Mutations in a minibinder against bacterial L-fucose mutarotase

The target was bacterial L-fucose mutarotase: MLTTPITHPELLAALARCGHGTTILLADGNYPHLTGSAEGATRIALNVAPGLLTVDQILAPLAQTIPIEACAFMLTAEAGTAPAVVGYTEILPDVPFTGHERFAFYDLARSRDLGLVIATGDQRQYANLLLTVGVVVP

The starting binder was: HLTPAERATLDELNRLDRELEARGETGKIASKVRIFRDVLMDPNVSAADRERAYQRARRLLAQ

Predicted complex (target, then binder):
Amino acid sequence: MLTTPITHPELLAALARCGHGTTILLADGNYPHLTGSAEGATRIALNVAPGLLTVDQILAPLAQTIPIEACAFMLTAEAGTAPAVVGYTEILPDVPFTGHERFAFYDLARSRDLGLVIATGDQRQYANLLLTVGVVVP
Amino acid sequence: HLTPAERATLDELNRLDRELEARGETGKIASKVRIFRDVLMDPNVSAADRERAYQRARRLLAQ
């Protein structure tokens, strides 16, 4: 067994193809990831069961594996911030977060920069997160 | 539904947001201020989620 933070073979392969500026979508259980994200992105289903895996559970080992320079999150219908996002700022304390209303978030996820979609079982409303891969500095 | 401590923290966050905007700072601190403010202000969040946002806001303001 690998001793790295991520051991999933398909996820490792997908991350190896990500470079500076590639985006990664962590989609909650309600996200329409077939129609709300770029067609050419690699798609990995980790939506095992309701509440499993959560976005936090996937984000934590990703943060140990790839550089992340920015995050986009989905605003609520009231233009507020879902409480799930508080937890993401704890996992990525040095990364700026920008909120986008639902349809603007879909447009970001449809960009040609999208390299990877991870479908999660996260049941929280508006828990979607879009990561931008940063630079490794030796 | 906000306690006096939560209301005072919200006022501090709003003051900090205005200061960061005046300096043109849009980075990680500015995004956290807006995130914690939005959760504290939301009447529909659970008490547990509001308390989490409150504690994180206090940590940020202590920096």

All structures and effects on binding described here were computed by prediction, and none was measured in a laboratory.

When K32H was put into helix 2 of the binder, predicted affinity for the target rose. The lysine had lain against target P93 and hydrogen-bonded to its backbone. Histidine still touched P93, but bonded to the backbone of target V95 and reached target T89, as binder I35 and F36 now did too. The compact ring may have seated the helix more closely, outweighing a lost salt bridge between binder R56 and target E90. This variant became the parent sequence.

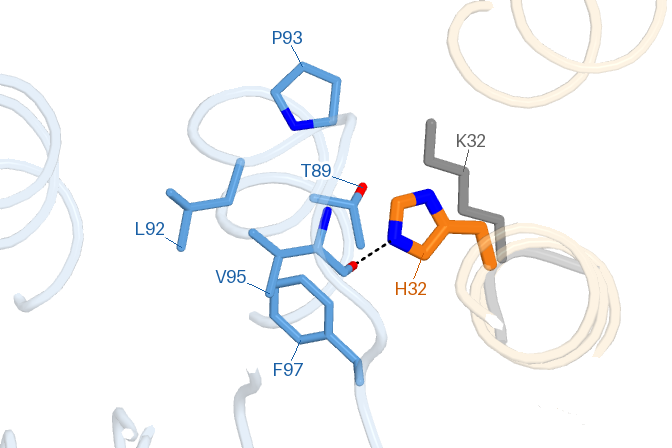
K32H beside target T89, P93 and V95, with the old side chain gray, the new one orange and target residues blue. These views use one predicted model apiece and draw its polar contacts as dashes; the text follows the consensus of the predictions, so the two can differ.

S31Y and I35S in helix 2, with R52I in helix 3, gave a far poorer predicted binder than the parent sequence. The variant could not be placed reliably on the target. Binder S31 had bonded to the backbone of target F97, I35 had nestled among target F73, T81, V85, V86, T89 and F97, and R52 had paired with target E90. Serine would cover that largely hydrophobic patch poorly, but any of the mutations could have contributed.

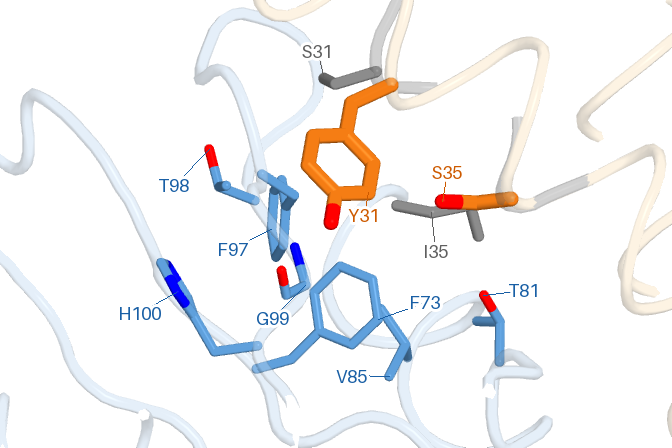
I35S and S31Y laid onto the parent's pose, near target F73, T81, V85 and F97.

Introduced together into helix 3, A53Y, R56Q and R59F were a large setback for predicted binding. Y53 leaned on target V86, which alanine had only grazed, and position 59 made no steady contact before or after. Q56 bonded to target E90 but gave up arginine's hydrogen bonds to target T89. Binder I35, F36 and V39 all lost contacts, suggesting that helix 2 had been disturbed.

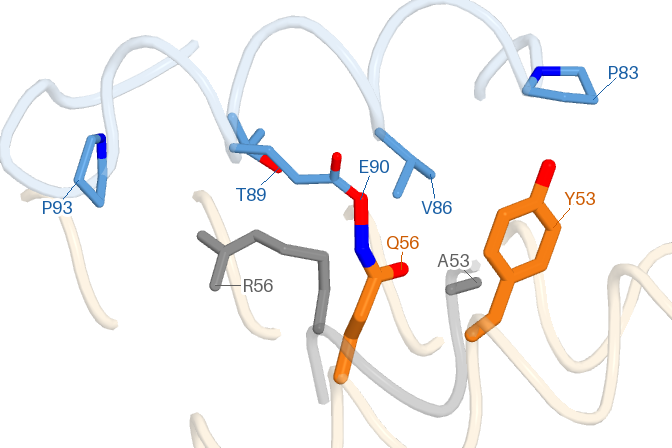
R56Q and A53Y with target V86, T89 and E90.

The R56H variant's modelled binding paralleled that of the parent sequence, which was kept. Histidine stayed against target V86 and E90, exchanging the hydrogen bonds to T89 for one to E90. Arginine's bonds to T89 thus appeared replaceable.

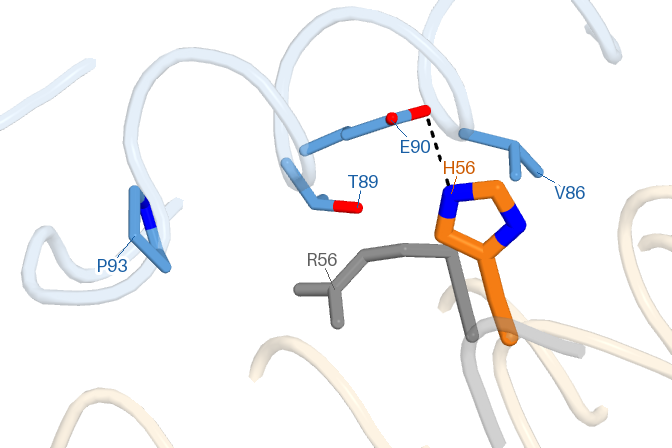
R56H with target V86, T89 and E90.

Compared with the parent sequence, the helix 3 variant D49V was predicted to bind more weakly. Valine touched target P83 as aspartate had, but binder I35 and F36 lost target V86, and binder V39 lost P83. A branched, nonpolar side chain here may have altered how the helices sat.

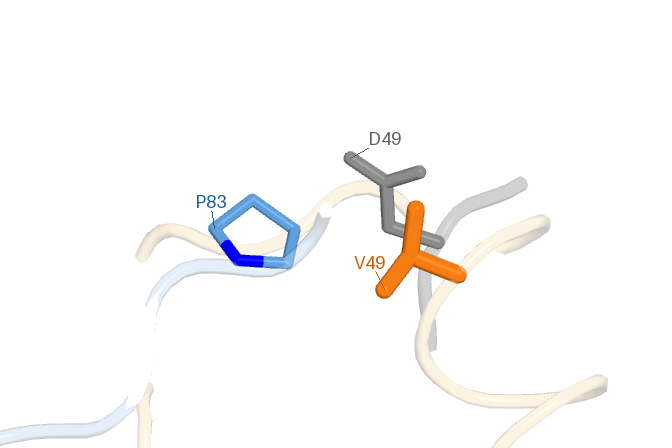
D49V beside target P83.

With K28P present in helix 2, the binder's hold on the target was predicted to tighten. Lysine had touched target D94 and P96 and formed a salt bridge with D94. Proline gave up that bridge and lay along D94, V95 and P96. Its rigid ring may have fitted this target loop while steadying the beginning of the helix. The mutation joined the parent sequence.

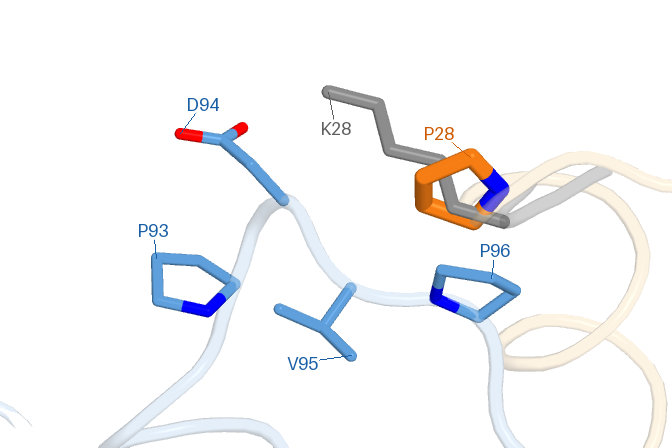
K28P with target D94, V95 and P96.

When V39K was put into helix 2, predicted affinity fell sharply. Valine had rested against target T81, P83 and V86. Lysine bonded to the T81 backbone but left P83, as did binder V45, while binder I35 lost target V85 and V86. A long, charged side chain seemed ill suited to this mostly nonpolar spot.

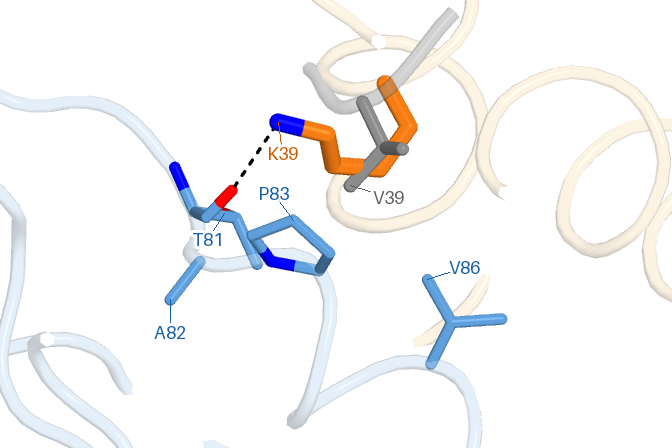
V39K with target T81, P83 and V86.

D49N left the binder on par with the parent sequence in the prediction and was not retained. Asparagine preserved the contact with target P83. Set beside the valine result, this suggested that polarity or shape mattered more here than charge.

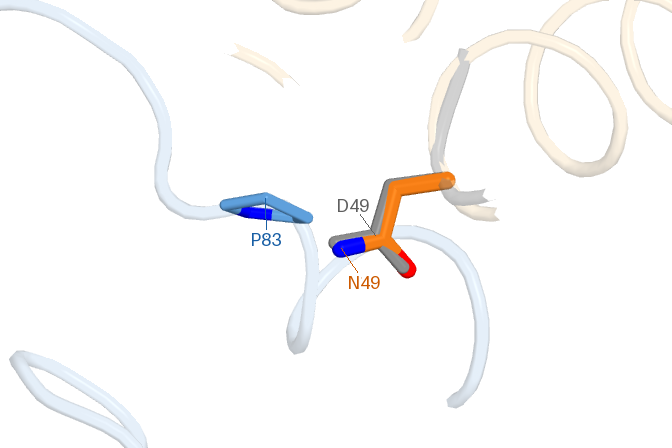
D49N beside target P83.

Introduced together, F36Y in helix 2 and R52H and R56M in helix 3 improved predicted binding. Y36 kept the ring's contacts with target V86 and T89 and added a hydrogen bond to T89. H52 stayed on V86 and replaced the salt bridge to target E90 with a hydrogen bond. M56 lay against V86 and E90 without arginine's bonds to T89. Tyrosine may have taken over that role, though no mutation's share was isolated. All three entered the parent sequence.

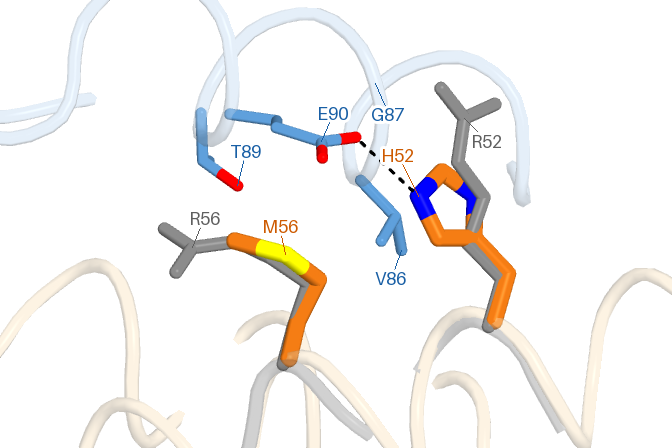
R56M and R52H with target V86, T89 and E90.

The T26V variant's computed binding matched that of the parent sequence. This binder loop residue had only brushed target P96, and valine found no steady contact, so little seemed at stake. T26 was kept.

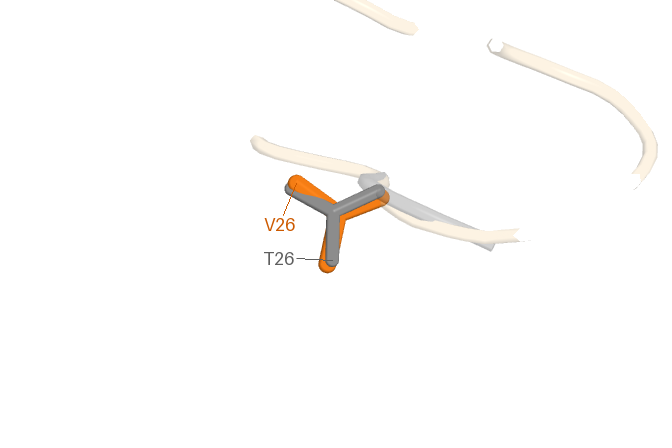
T26V, with no target residue near enough to draw.

Against the parent sequence, the loop variant V45I was predicted to bind about the same. Isoleucine met target P83 as valine had, while binder I35 lost target V86 and binder D38 eased away from target T81. The added bulk brought no evident benefit, and V45 stayed.

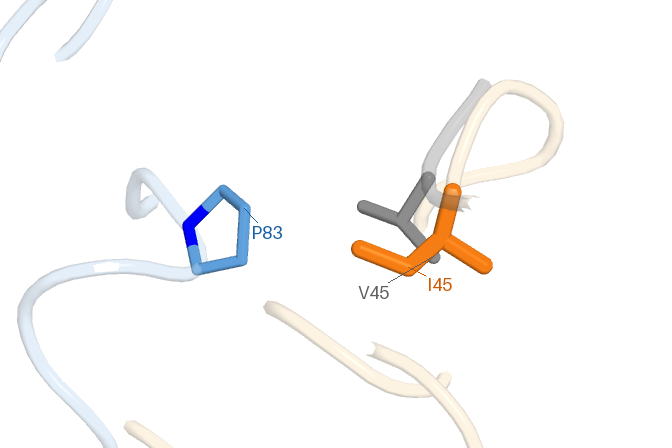
V45I beside target P83.

With S31L in helix 2, the binder's hold was predicted to loosen greatly. Serine had touched target P96 and F97 and hydrogen-bonded to the F97 backbone. Leucine, larger and lacking a hydroxyl, merely touched F97. Binder P28 also lost target V95 and P96, and binder H32 lost its bond to V95. A small polar residue probably let this whole stretch approach the target backbone.

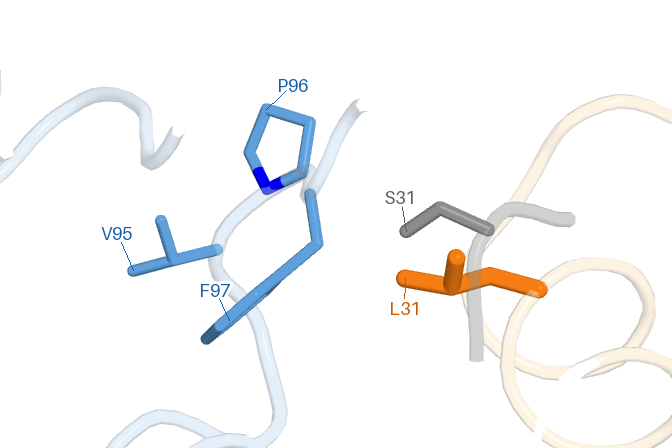
S31L with target V95, P96 and F97.

When P28R, V39F and H52K were put into the binder, predicted affinity dropped steeply. Locally, little looked amiss: R28 added a bond to the backbone of target P93, F39 kept valine's partners, and K52 formed a salt bridge with target E90, though it left V86. However, binder I35 lost target V85, V86 and T89. The bulky F39 may have lifted it away, but that mutation was not tested alone.

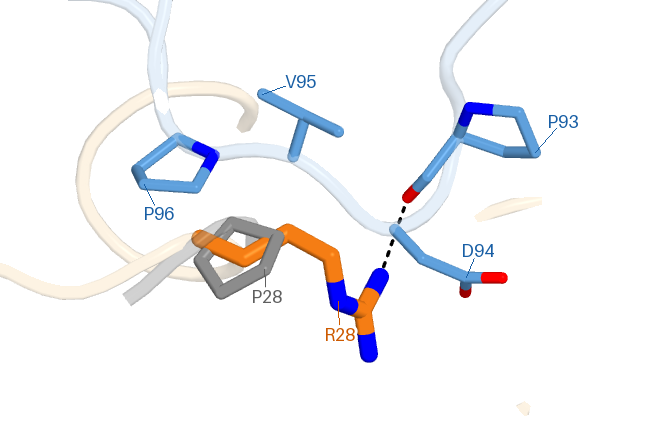
P28R with target P93, D94, V95 and P96.

M56A in helix 3 gave a binder expected to be level with the parent sequence. Alanine still touched target E90, now also met more closely by binder H52, but no longer reached target V86. A long side chain seemed unnecessary here, although M56 was retained.

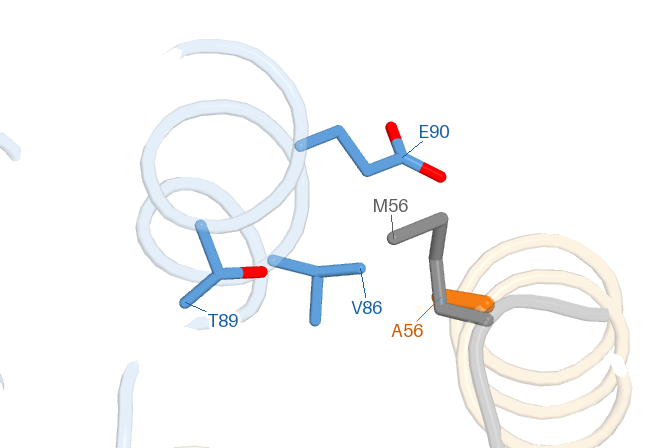
M56A with target V86, T89 and E90.

Introduced into helix 2, H32R was neutral for predicted binding and was not adopted. Arginine kept the contacts with target T89 and P93 and moved the backbone hydrogen bond from V95 to P93. Since the original lysine had also bonded to P93, reaching T89 may have been what distinguished histidine and arginine from it.

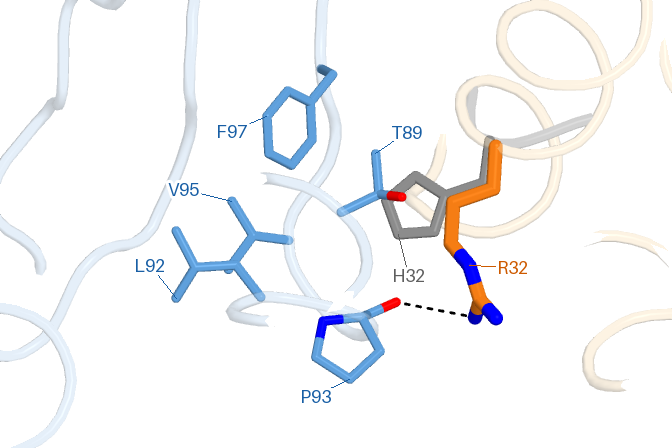
H32R with target T89, P93 and V95.

The modelled binding of the helix 2 variant D38A paralleled that of the parent sequence. Alanine lost the hydrogen bond to target T81 and scarcely reached that residue, and binder I35 and V39 shed some contacts. The bond appeared dispensable, but D38 stayed.

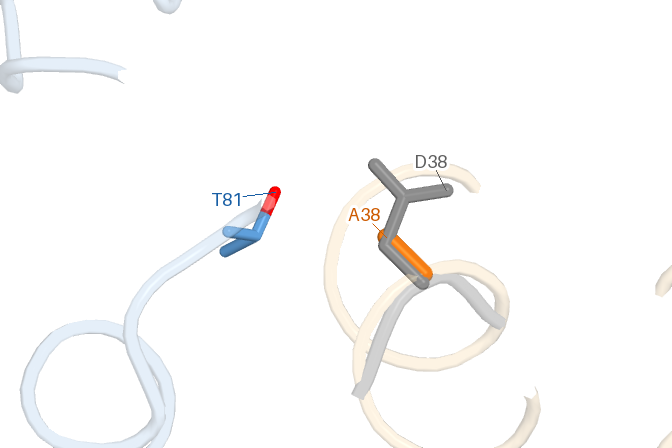
D38A beside target T81.

Compared with the parent sequence, the variant carrying S31L, H32M and D38Y in helix 2 was predicted to bind far more weakly. No dependable bound arrangement emerged. The replaced residues had hydrogen-bonded to target F97, V95 and T81, respectively. S31L had been very damaging alone and could plausibly explain much of the loss.

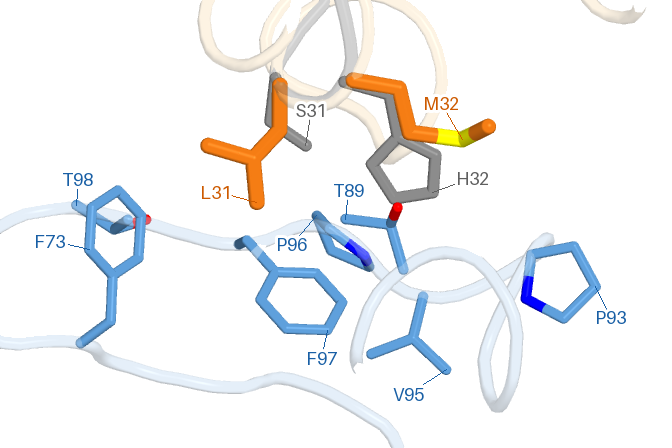
H32M and S31L laid onto the parent's pose, near target P93, V95, P96 and F97.

With D38N present, the binder's hold was predicted to stay about the same, and the parent sequence was kept. Asparagine preserved the hydrogen bond to target T81 with less close contact, again suggesting that the charge was unneeded. Binder I35 lost target V86, as in several other neutral variants, so that loss alone did not signal harm.

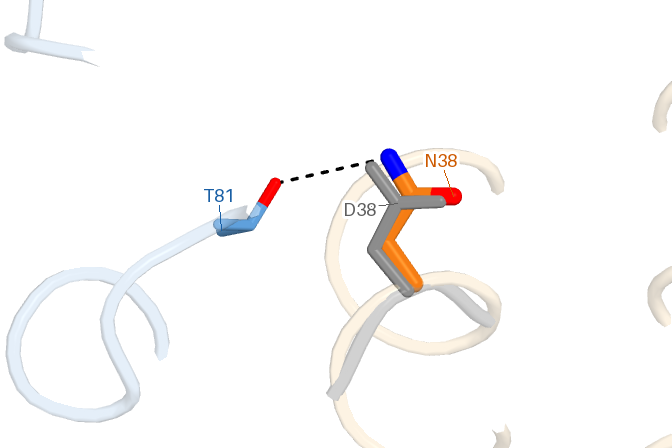
D38N beside target T81.

The best design carried K28P, K32H, F36Y, R52H and R56M. Its interface was modelled with confidence, and it was predicted to bind far better than the start.

Its sequence was: HLTPAERATLDELNRLDRELEARGETGPIASHVRIYRDVLMDPNVSAADREHAYQMARRLLAQ

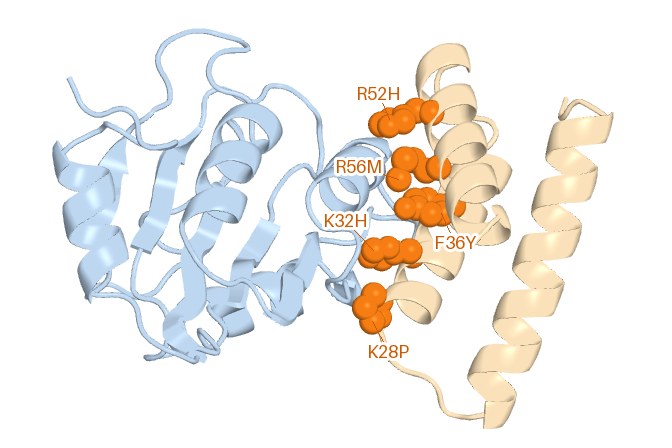
The final complex, with the target pale blue, the binder pale orange and side chains that differ from the start as orange spheres.

Overall, the predictions favored a hydrophobic center on binder helix 2, with I35 against target F73, V85, V86 and F97, and a compact V39 against target T81, P83 and V86. Along the target stretch from P93 to F97, they favored proline at binder position 28, a small hydrogen-bonding serine at 31, and histidine or arginine at 32. Facing target V86, T89 and E90, binder Y36, H52 and M56 were favored as a set, offering nonpolar contact and hydrogen bonds. Binder positions 26, 38, 45 and 56 tolerated the single mutations tried, while 49 did better with aspartate or asparagine than with valine. The predictions argued against bulk at 31, lysine at 39, and the combinations that put serine at 35, phenylalanine at 39 or tyrosine at 53. A close fit to this target appeared to count for more than salt bridges.